The surface this binder covers on UPF0248 protein HZB03_02475, from a Candidatus Woesearchaeota archaeon, is a mix of helix, loop and strand. On one side, a methionine and a tryptophan lead into a loop with two prolines. On the other, a short acidic stretch runs into a pair of isoleucines.

The target sequence, possibly one domain of the protein, is: MQPIRELLSKIMWDPNENPELYSIFYLDRIKNKLAEVTFEDIISISENFMLITHDDEQVDIPLHRVREVRCEGKLIWQRPKSEMD

The starting design, a helical minibinder of 68 residues, is: SEEAERRAFRFYLEMLPEILRNPSISQSEIQRRAQDRARDFARSGSSRARMLIILYFKALIRLWRALQ

In silico complex, binder last:
Amino acid sequence: MQPIRELLSKIMWDPNENPELYSIFYLDRIKNKLAEVTFEDIISISENFMLITHDDEQVDIPLHRVREVRCEGKLIWQRPKSEMD
Amino acid sequence: SEEAERRAFRFYLEMLPEILRNPSISQSEIQRRAQDRARDFARSGSSRARMLIILYFKALIRLWRALQ
Repeated sequence: MQPIRELLSKIMWDPNENPELYSIFYLDRIKNKLAEVTFEDIISISENFMLITHDDEQVDIPLHRVREVRCEGKLIWQRPKSEMD
Repeated sequence: SEEAERRAFRFYLEMLPEILRNPSISQSEIQRRAQDRARDFARSGSSRARMLIILYFKALIRLWRALQ
């Protein structure tokens, strides 16, 4: 399975990828449900976090909370259940 | 905004002649310049301009590849 950091960096910067086609779904621990973020709202990606804009605030989201990535609505990456804590 | 879009397009217009004049410029240098510009927009809070920089970077790389 491709590491999520490598996948997100590829979608963002690979010339053959169009970030506008993708959505990222992460676990919102406060609401205990998946939240959607698009690449337009990702400011940066580090080893273990992605910095996003949410409601005009900058928020660090741990990459291990990313559960799904979809391209044009189709699931293309999903966190294995063995890695979910 | 229209101003952020014009500033992002300015990046494309600045890079285009550089690549045409010097096709031996490396892909990693083009990417570094795009990343620096995208970082500047992220600090100003313009996420739309940042995305446009990324998309313009990809168009520039396609051009650069065609010149190799």

Every structure and outcome here comes from computer prediction, with nothing measured at the bench.

At the start, the binder's second helix rests against the target's W13 through A34, Q35 and A38. Its third helix runs across the site, from R50 beside the target's I43 to R65 beside its P15. Each mutant is built on the best design so far, the incumbent, and compared with it. Substitutions always refer to the binder.

The binder bearing Q31W, R50A and L55M is predicted to stick to the target worse than the incumbent. Beforehand, Q31 on the second helix grazes the target's W13. On the third, R50 lies against the target's M12 and I43 and hydrogen-bonds to the backbone of I42 and I43, while L55 touches the target's E20. The mutant cannot be placed reliably, so there are no new contacts to read and no single substitution to blame.

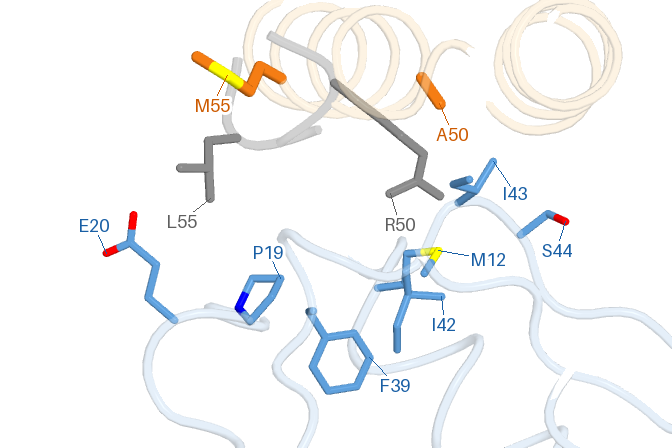
R50A and L55M near the target's M12, E20, I42 and I43, with old side chains in gray, new ones in orange and target residues in blue. Only one of the repeated predictions is pictured each time, with dashes for its possible hydrogen bonds; some don't hold up in repeat predictions, and the text doesn't count them.

For S28D, the computed binding call is unchanged. Neither serine nor aspartate at this second-helix position keeps in contact with the target, which probably explains why the added charge passes unnoticed. The incumbent stays.

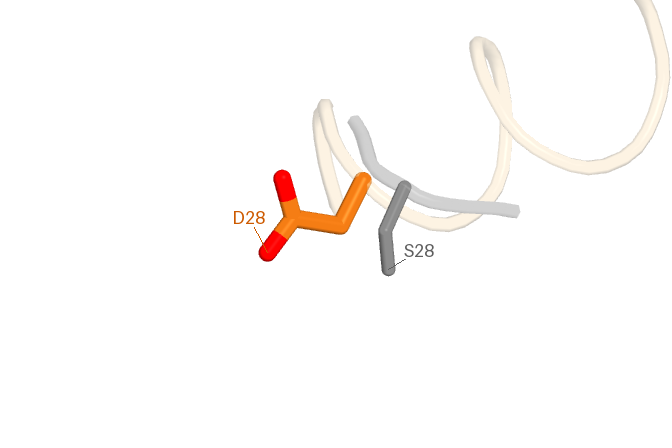
S28D, with no target residue near enough to draw.

The variant combining M51F, F57Y and I61V is predicted to perform far better than the incumbent. All three sit on the third helix. F51 keeps methionine's contacts with the target's P19, F39 and E40 and adds E20. Y57 stays on the target's W13 and now reaches P15, which V61 touches as isoleucine did. Aromatic rings sit well against proline, a plausible source of the gain, though credit cannot be divided among the three.

Elsewhere, the binder's S47 picks up the target's D41, L55 reaches P19, and R65 hydrogen-bonds to N16, while K58 leaves W13. All three substitutions carry forward.

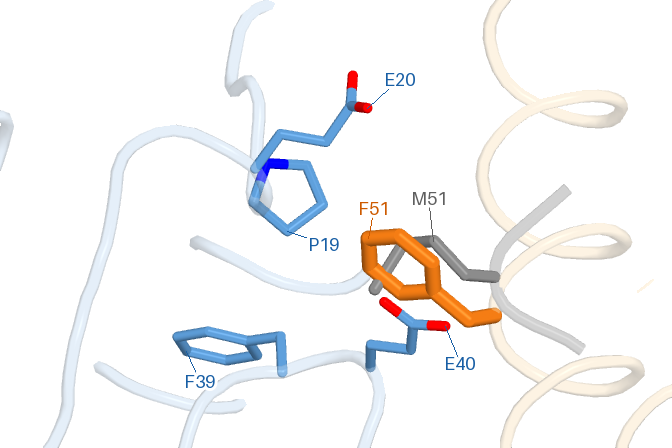
M51F among the target's P19, E20, F39 and E40.

With E5R, the binder is expected to hold the target about as well as the incumbent. This charge reversal is on the first helix, where neither side chain makes a lasting target contact. It is not kept.

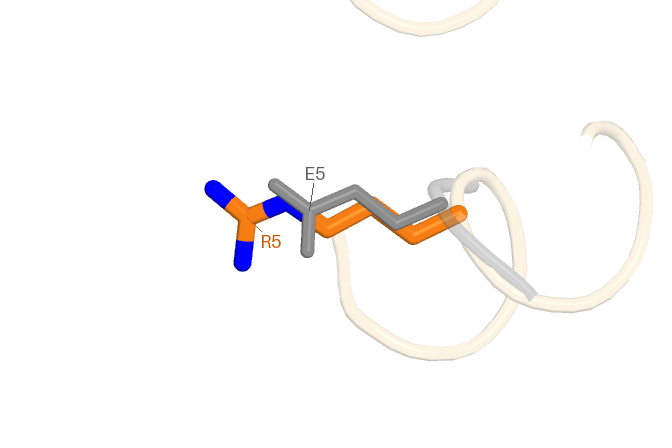
E5R, with no target residue within drawing range.

The predicted call for R50W is weaker binding. Tryptophan lies against the target's M12, I42 and I43, but gives up arginine's hydrogen bonds to the backbone of the two isoleucines. The binder's Q31, A34 and Y57 gain contacts with the target's W13, yet the design still falls behind. A large, rigid ring may fit this spot poorly, although the contacts alone do not settle the cause.

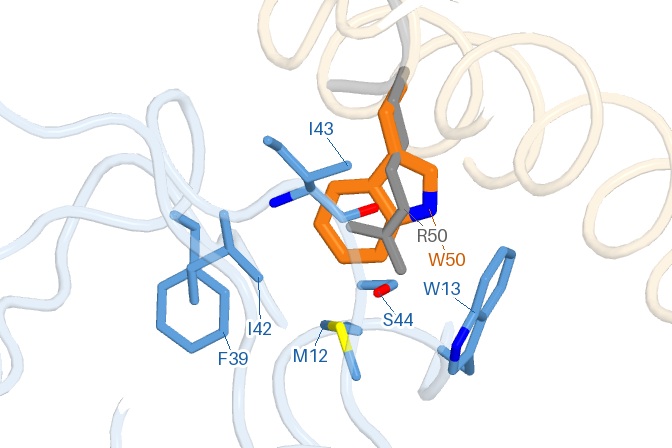
R50W beside the target's M12, I42 and I43.

The K58M variant performs far worse than the incumbent in the prediction. K58, midway along the third helix, hydrogen-bonds to the target's backbone at M12, D14 and E17 and rests against P15 and P19. Carbonyl oxygens left exposed at the end of a helix are a natural home for lysine's positive tip. Methionine has similar reach but cannot donate those bonds, which may be why no dependable bound arrangement emerges.

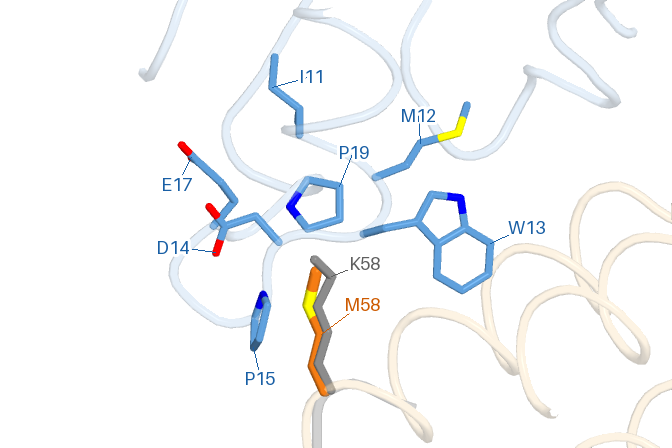
K58M near the target's M12, D14, P15, E17 and P19.

The binder carrying K58R is modelled to stick far worse than the incumbent. Arginine keeps the charge, but of lysine's backbone bonds it retains only the one to the target's E17, and it lies against N18 and P19. Its neighbors adjust too, with the binder's R50 leaving the target's M12 and L55 leaving P19. Charge alone seems insufficient: lysine's compact tip probably fits among the carbonyls in a way that arginine's broad, flat group cannot.

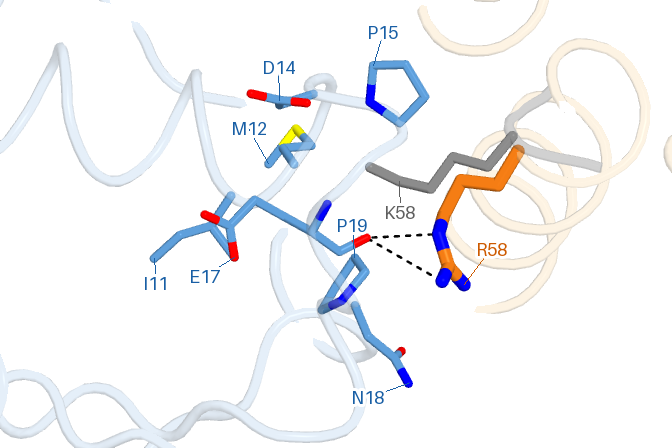
K58R near the target's E17, N18 and P19.

For A38N, S47R and R48E together, predicted binding is greatly weakened. On the second helix, N38 loses alanine's contact with the target's W13. At the start of the third, S47 had hydrogen-bonded to the backbone of the target's E40 and touched D41, and R47 instead forms a salt bridge with D41. Next door, R48's salt bridge to the target's E40 gives way to two negative charges close together. That repulsion is a reasonable suspect, but so are the other changes.

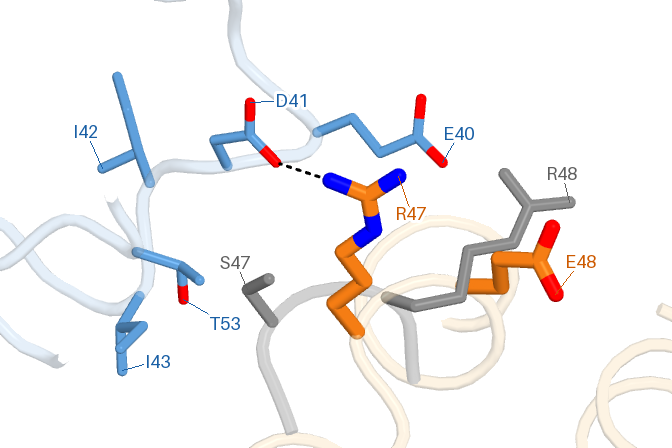
S47R and R48E by the target's E40, D41 and I43.

Against the target, the S47A variant is predicted to outperform the incumbent. Alanine gives up serine's hydrogen bond to the target's E40, keeps the contact with D41 and adds I43. The binder's A34 also settles onto the target's W13, while R50 leaves M12. Alanine favors helices, and its methyl group suits a neighboring isoleucine, so either may outweigh the lost bond. This mutant becomes the incumbent.

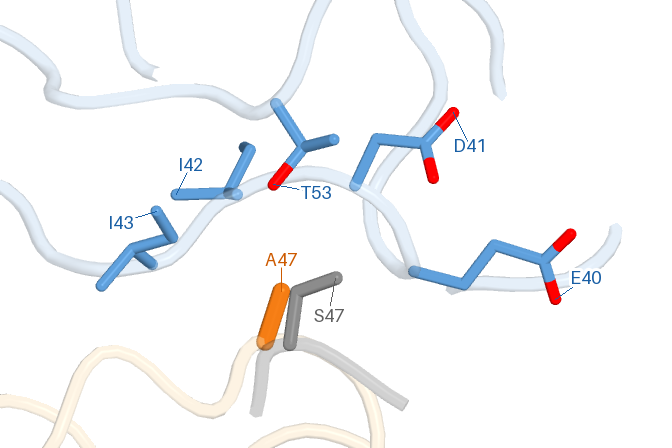
S47A beside the target's E40, D41 and I43.

Given Q31L and A59E, the binder is expected to stick better than the incumbent. Where glutamine only brushed the target's W13, leucine rests against it, a natural pairing of nonpolar side chains. Position 59, on the third helix, has no regular target contact as either alanine or glutamate. Leucine is the likelier contributor, but the two are not tested apart, and both carry forward.

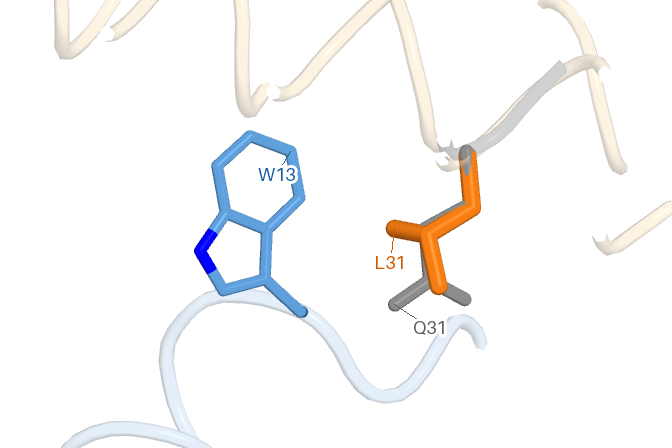
Q31L next to the target's W13.

The computed call for F51I is much weaker binding. Isoleucine still meets the target's P19, F39 and E40 but loses E20. The binder's R65 also drops its hydrogen bond to the target's N16, while K58 gains contacts with W13 and P15. Being hydrophobic is apparently not enough here. A shorter, branched side chain probably cannot cover the patch as the flat phenyl ring does.

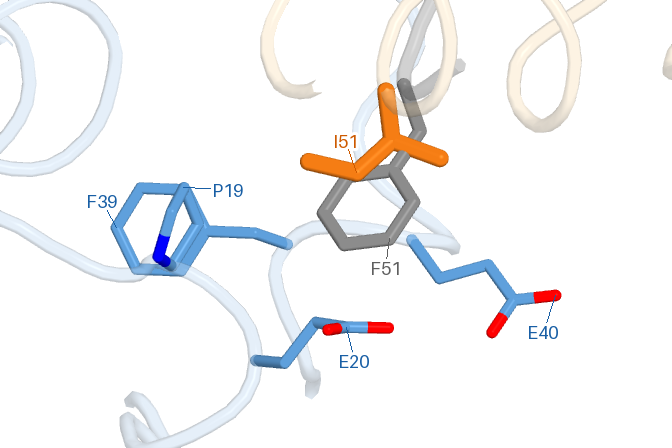
F51I among the target's P19, E20, F39 and E40.

The variant with A34Y, G45I and F51Y is predicted to fare far worse than the incumbent. Y34 touches the target's W13, as alanine did. In the loop before the third helix, G45 had skimmed the target's I43 and Q58, and isoleucine makes no lasting contact. Y51 keeps the target's F39 and E40 but loses P19 and E20. The binder's A38 and A47 lose their contacts as well, suggesting that added bulk shifts the binder, though any of the three could be responsible.

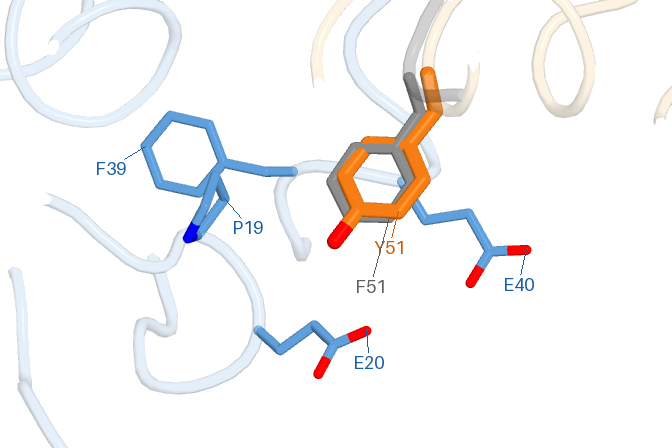
F51Y near the target's P19, E20, F39 and E40.

The binder bearing R50V sticks better than the incumbent, according to the prediction. By this stage, arginine lies against the target's I43 and hydrogen-bonds to its backbone, whereas valine only lightly touches I42 and I43. The contacts do not explain the gain. Given the setback with tryptophan, a modest nonpolar side chain may simply be easier to accommodate, and the backbone bond appears dispensable. V50 joins the incumbent.

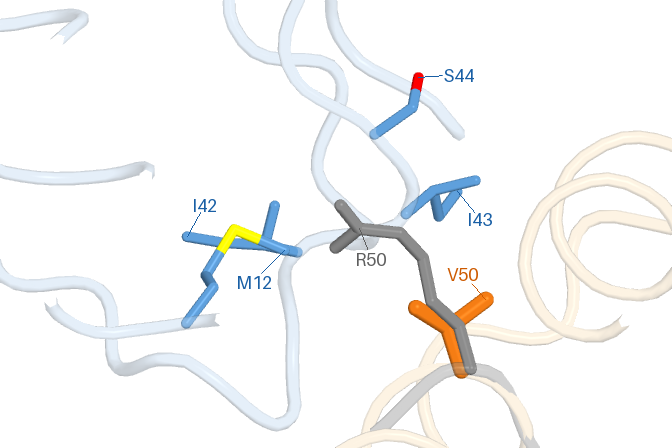
R50V beside the target's M12, I42 and I43.

For L55I, K58N and R65I, the call is a large predicted loss of binding. I55 keeps the target's E20 but loses P19. Lysine had been bonding to the target's backbone at I11, M12, D14 and E17, and the shorter N58 merely skims the loop. I65 gives up arginine's contact with the target's P15 and its hydrogen bond to N16, and the binder's Y57 leaves P15 too. Earlier mutants make the missing lysine the leading suspect, without clearing the other two.

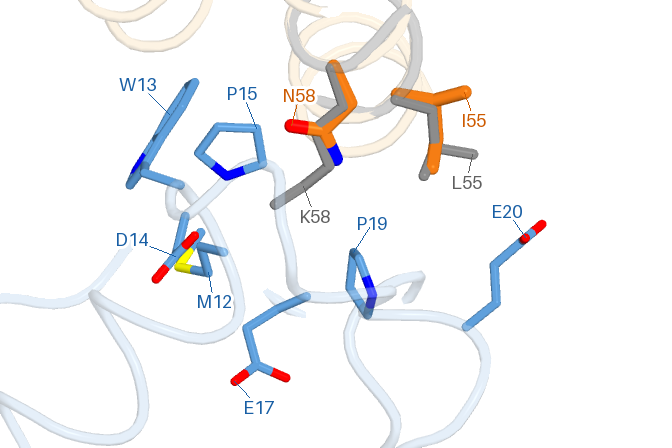
K58N and L55I near the target's D14, P15, E17, P19 and E20.

The A47W variant is modelled to perform far worse than the incumbent. Alanine sits against the target's D41 and I43, and with tryptophan in its place the prediction finds no convincing way to seat the binder. The likely reading is that this position has room for a methyl group but not for a double ring.

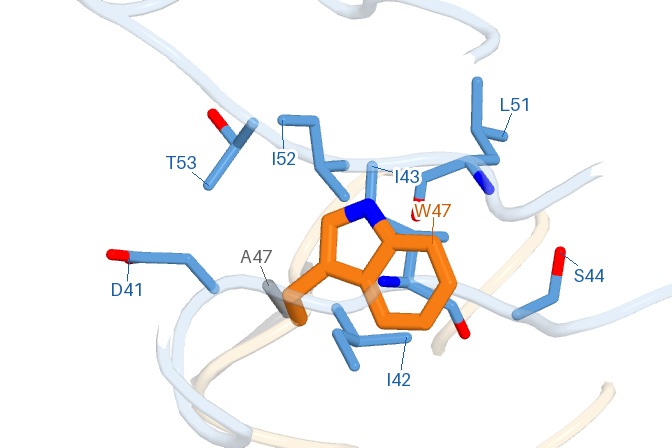
A47W laid onto the earlier design's pose, near the target's D41, I42, I43 and T53.

With A34V and Y57L, the binder is predicted to hold on less well than the incumbent. Valine, though larger than alanine, only grazes the target's W13. L57 keeps W13 but loses the ring's contact with P15. The binder's K58 moves onto the target's P15, losing P19 and its bond to the E17 backbone. Either substitution may be unsettling the fit around the tryptophan and the loop.

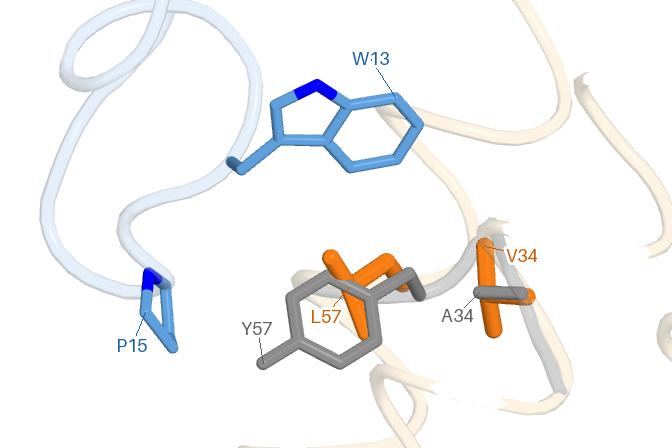
Y57L and A34V around the target's W13 and P15.

The computed binding call for K58L is weakened. Leucine rests against the target's P15 and P19 but makes none of lysine's backbone hydrogen bonds, and the binder's L55 and Y57 lose their proline contacts. Nonpolar contact seems a poor replacement for those bonds. The drop is smaller than for methionine or arginine, but the incumbent has changed since then, so the comparison is loose.

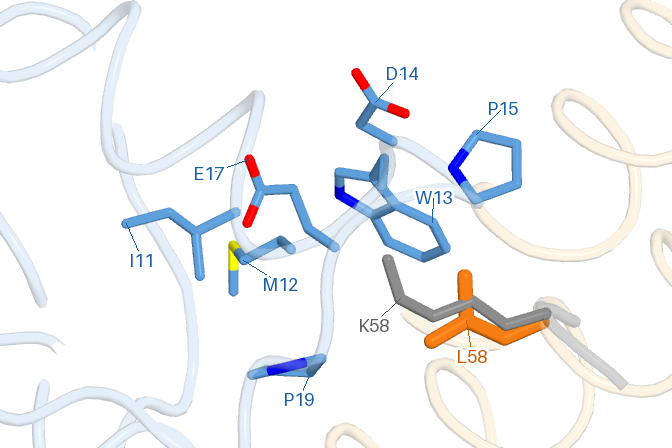
K58L near the target's D14, P15, E17 and P19.

The R65H variant is predicted to perform on par with the incumbent. Near the end of the third helix, histidine loses arginine's contact with the target's P15 and its hydrogen bond to N16, and the binder's Y57 also slips off P15. These contacts at the rim seem to contribute little. The incumbent keeps its arginine.

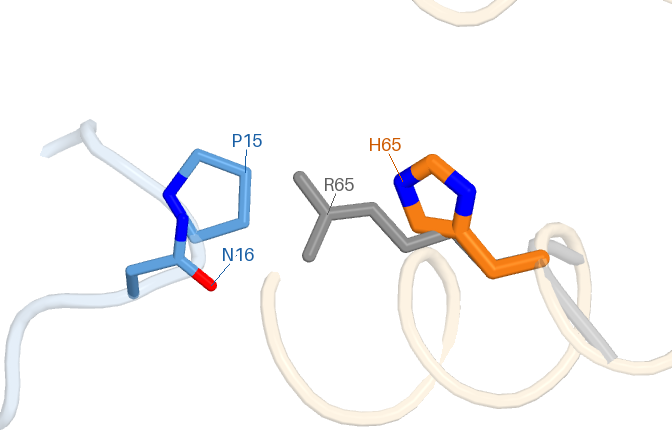
R65H beside the target's P15 and N16.

The best design overall carries Q31L, S47A, R50V, M51F, F57Y, A59E and I61V. It is predicted to bind far better than the starting design, and its modelled interface is a confident one.

Its sequence is: SEEAERRAFRFYLEMLPEILRNPSISQSEILRRAQDRARDFARSGSARAVFLIILYYKELVRLWRALQ

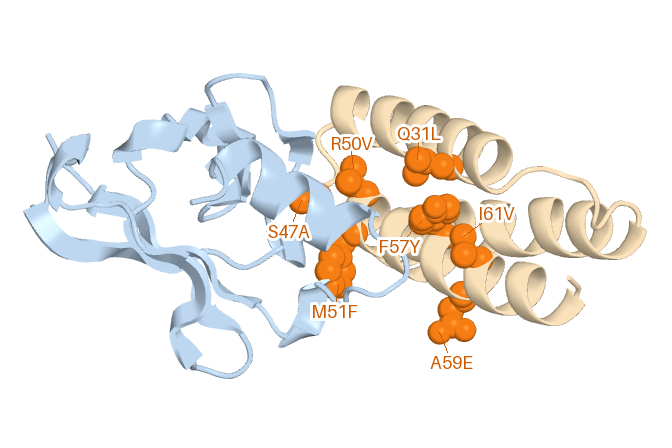
The whole final complex, with the target in pale blue, the binder in pale orange and side chains that differ from the start as orange spheres.

On this target, the predictions favor two features above all: lysine at binder position 58, bonding to the target's backbone at I11, M12, D14 and E17, and phenylalanine at 51, spanning the target's P19, E20, F39 and E40. Every replacement tried for either fares worse, even arginine for the lysine. Beside the target's I43, they favor small nonpolar side chains, alanine at 47 and valine at 50, and disfavor tryptophan at both.

The best design also surrounds the target's W13 with the binder's L31, A34, Q35, A38, I54 and Y57, sets V61 against P15, and pairs R48 with the target's E40. Support for these comes from combined substitutions or modelled contacts alone, so the advice is softer: keep the surface facing W13 largely nonpolar, leave 34 and 38 small, and avoid a negative charge at 48. Binder positions 5, 28 and 65 tolerate the changes tried and offer no predicted gain from them.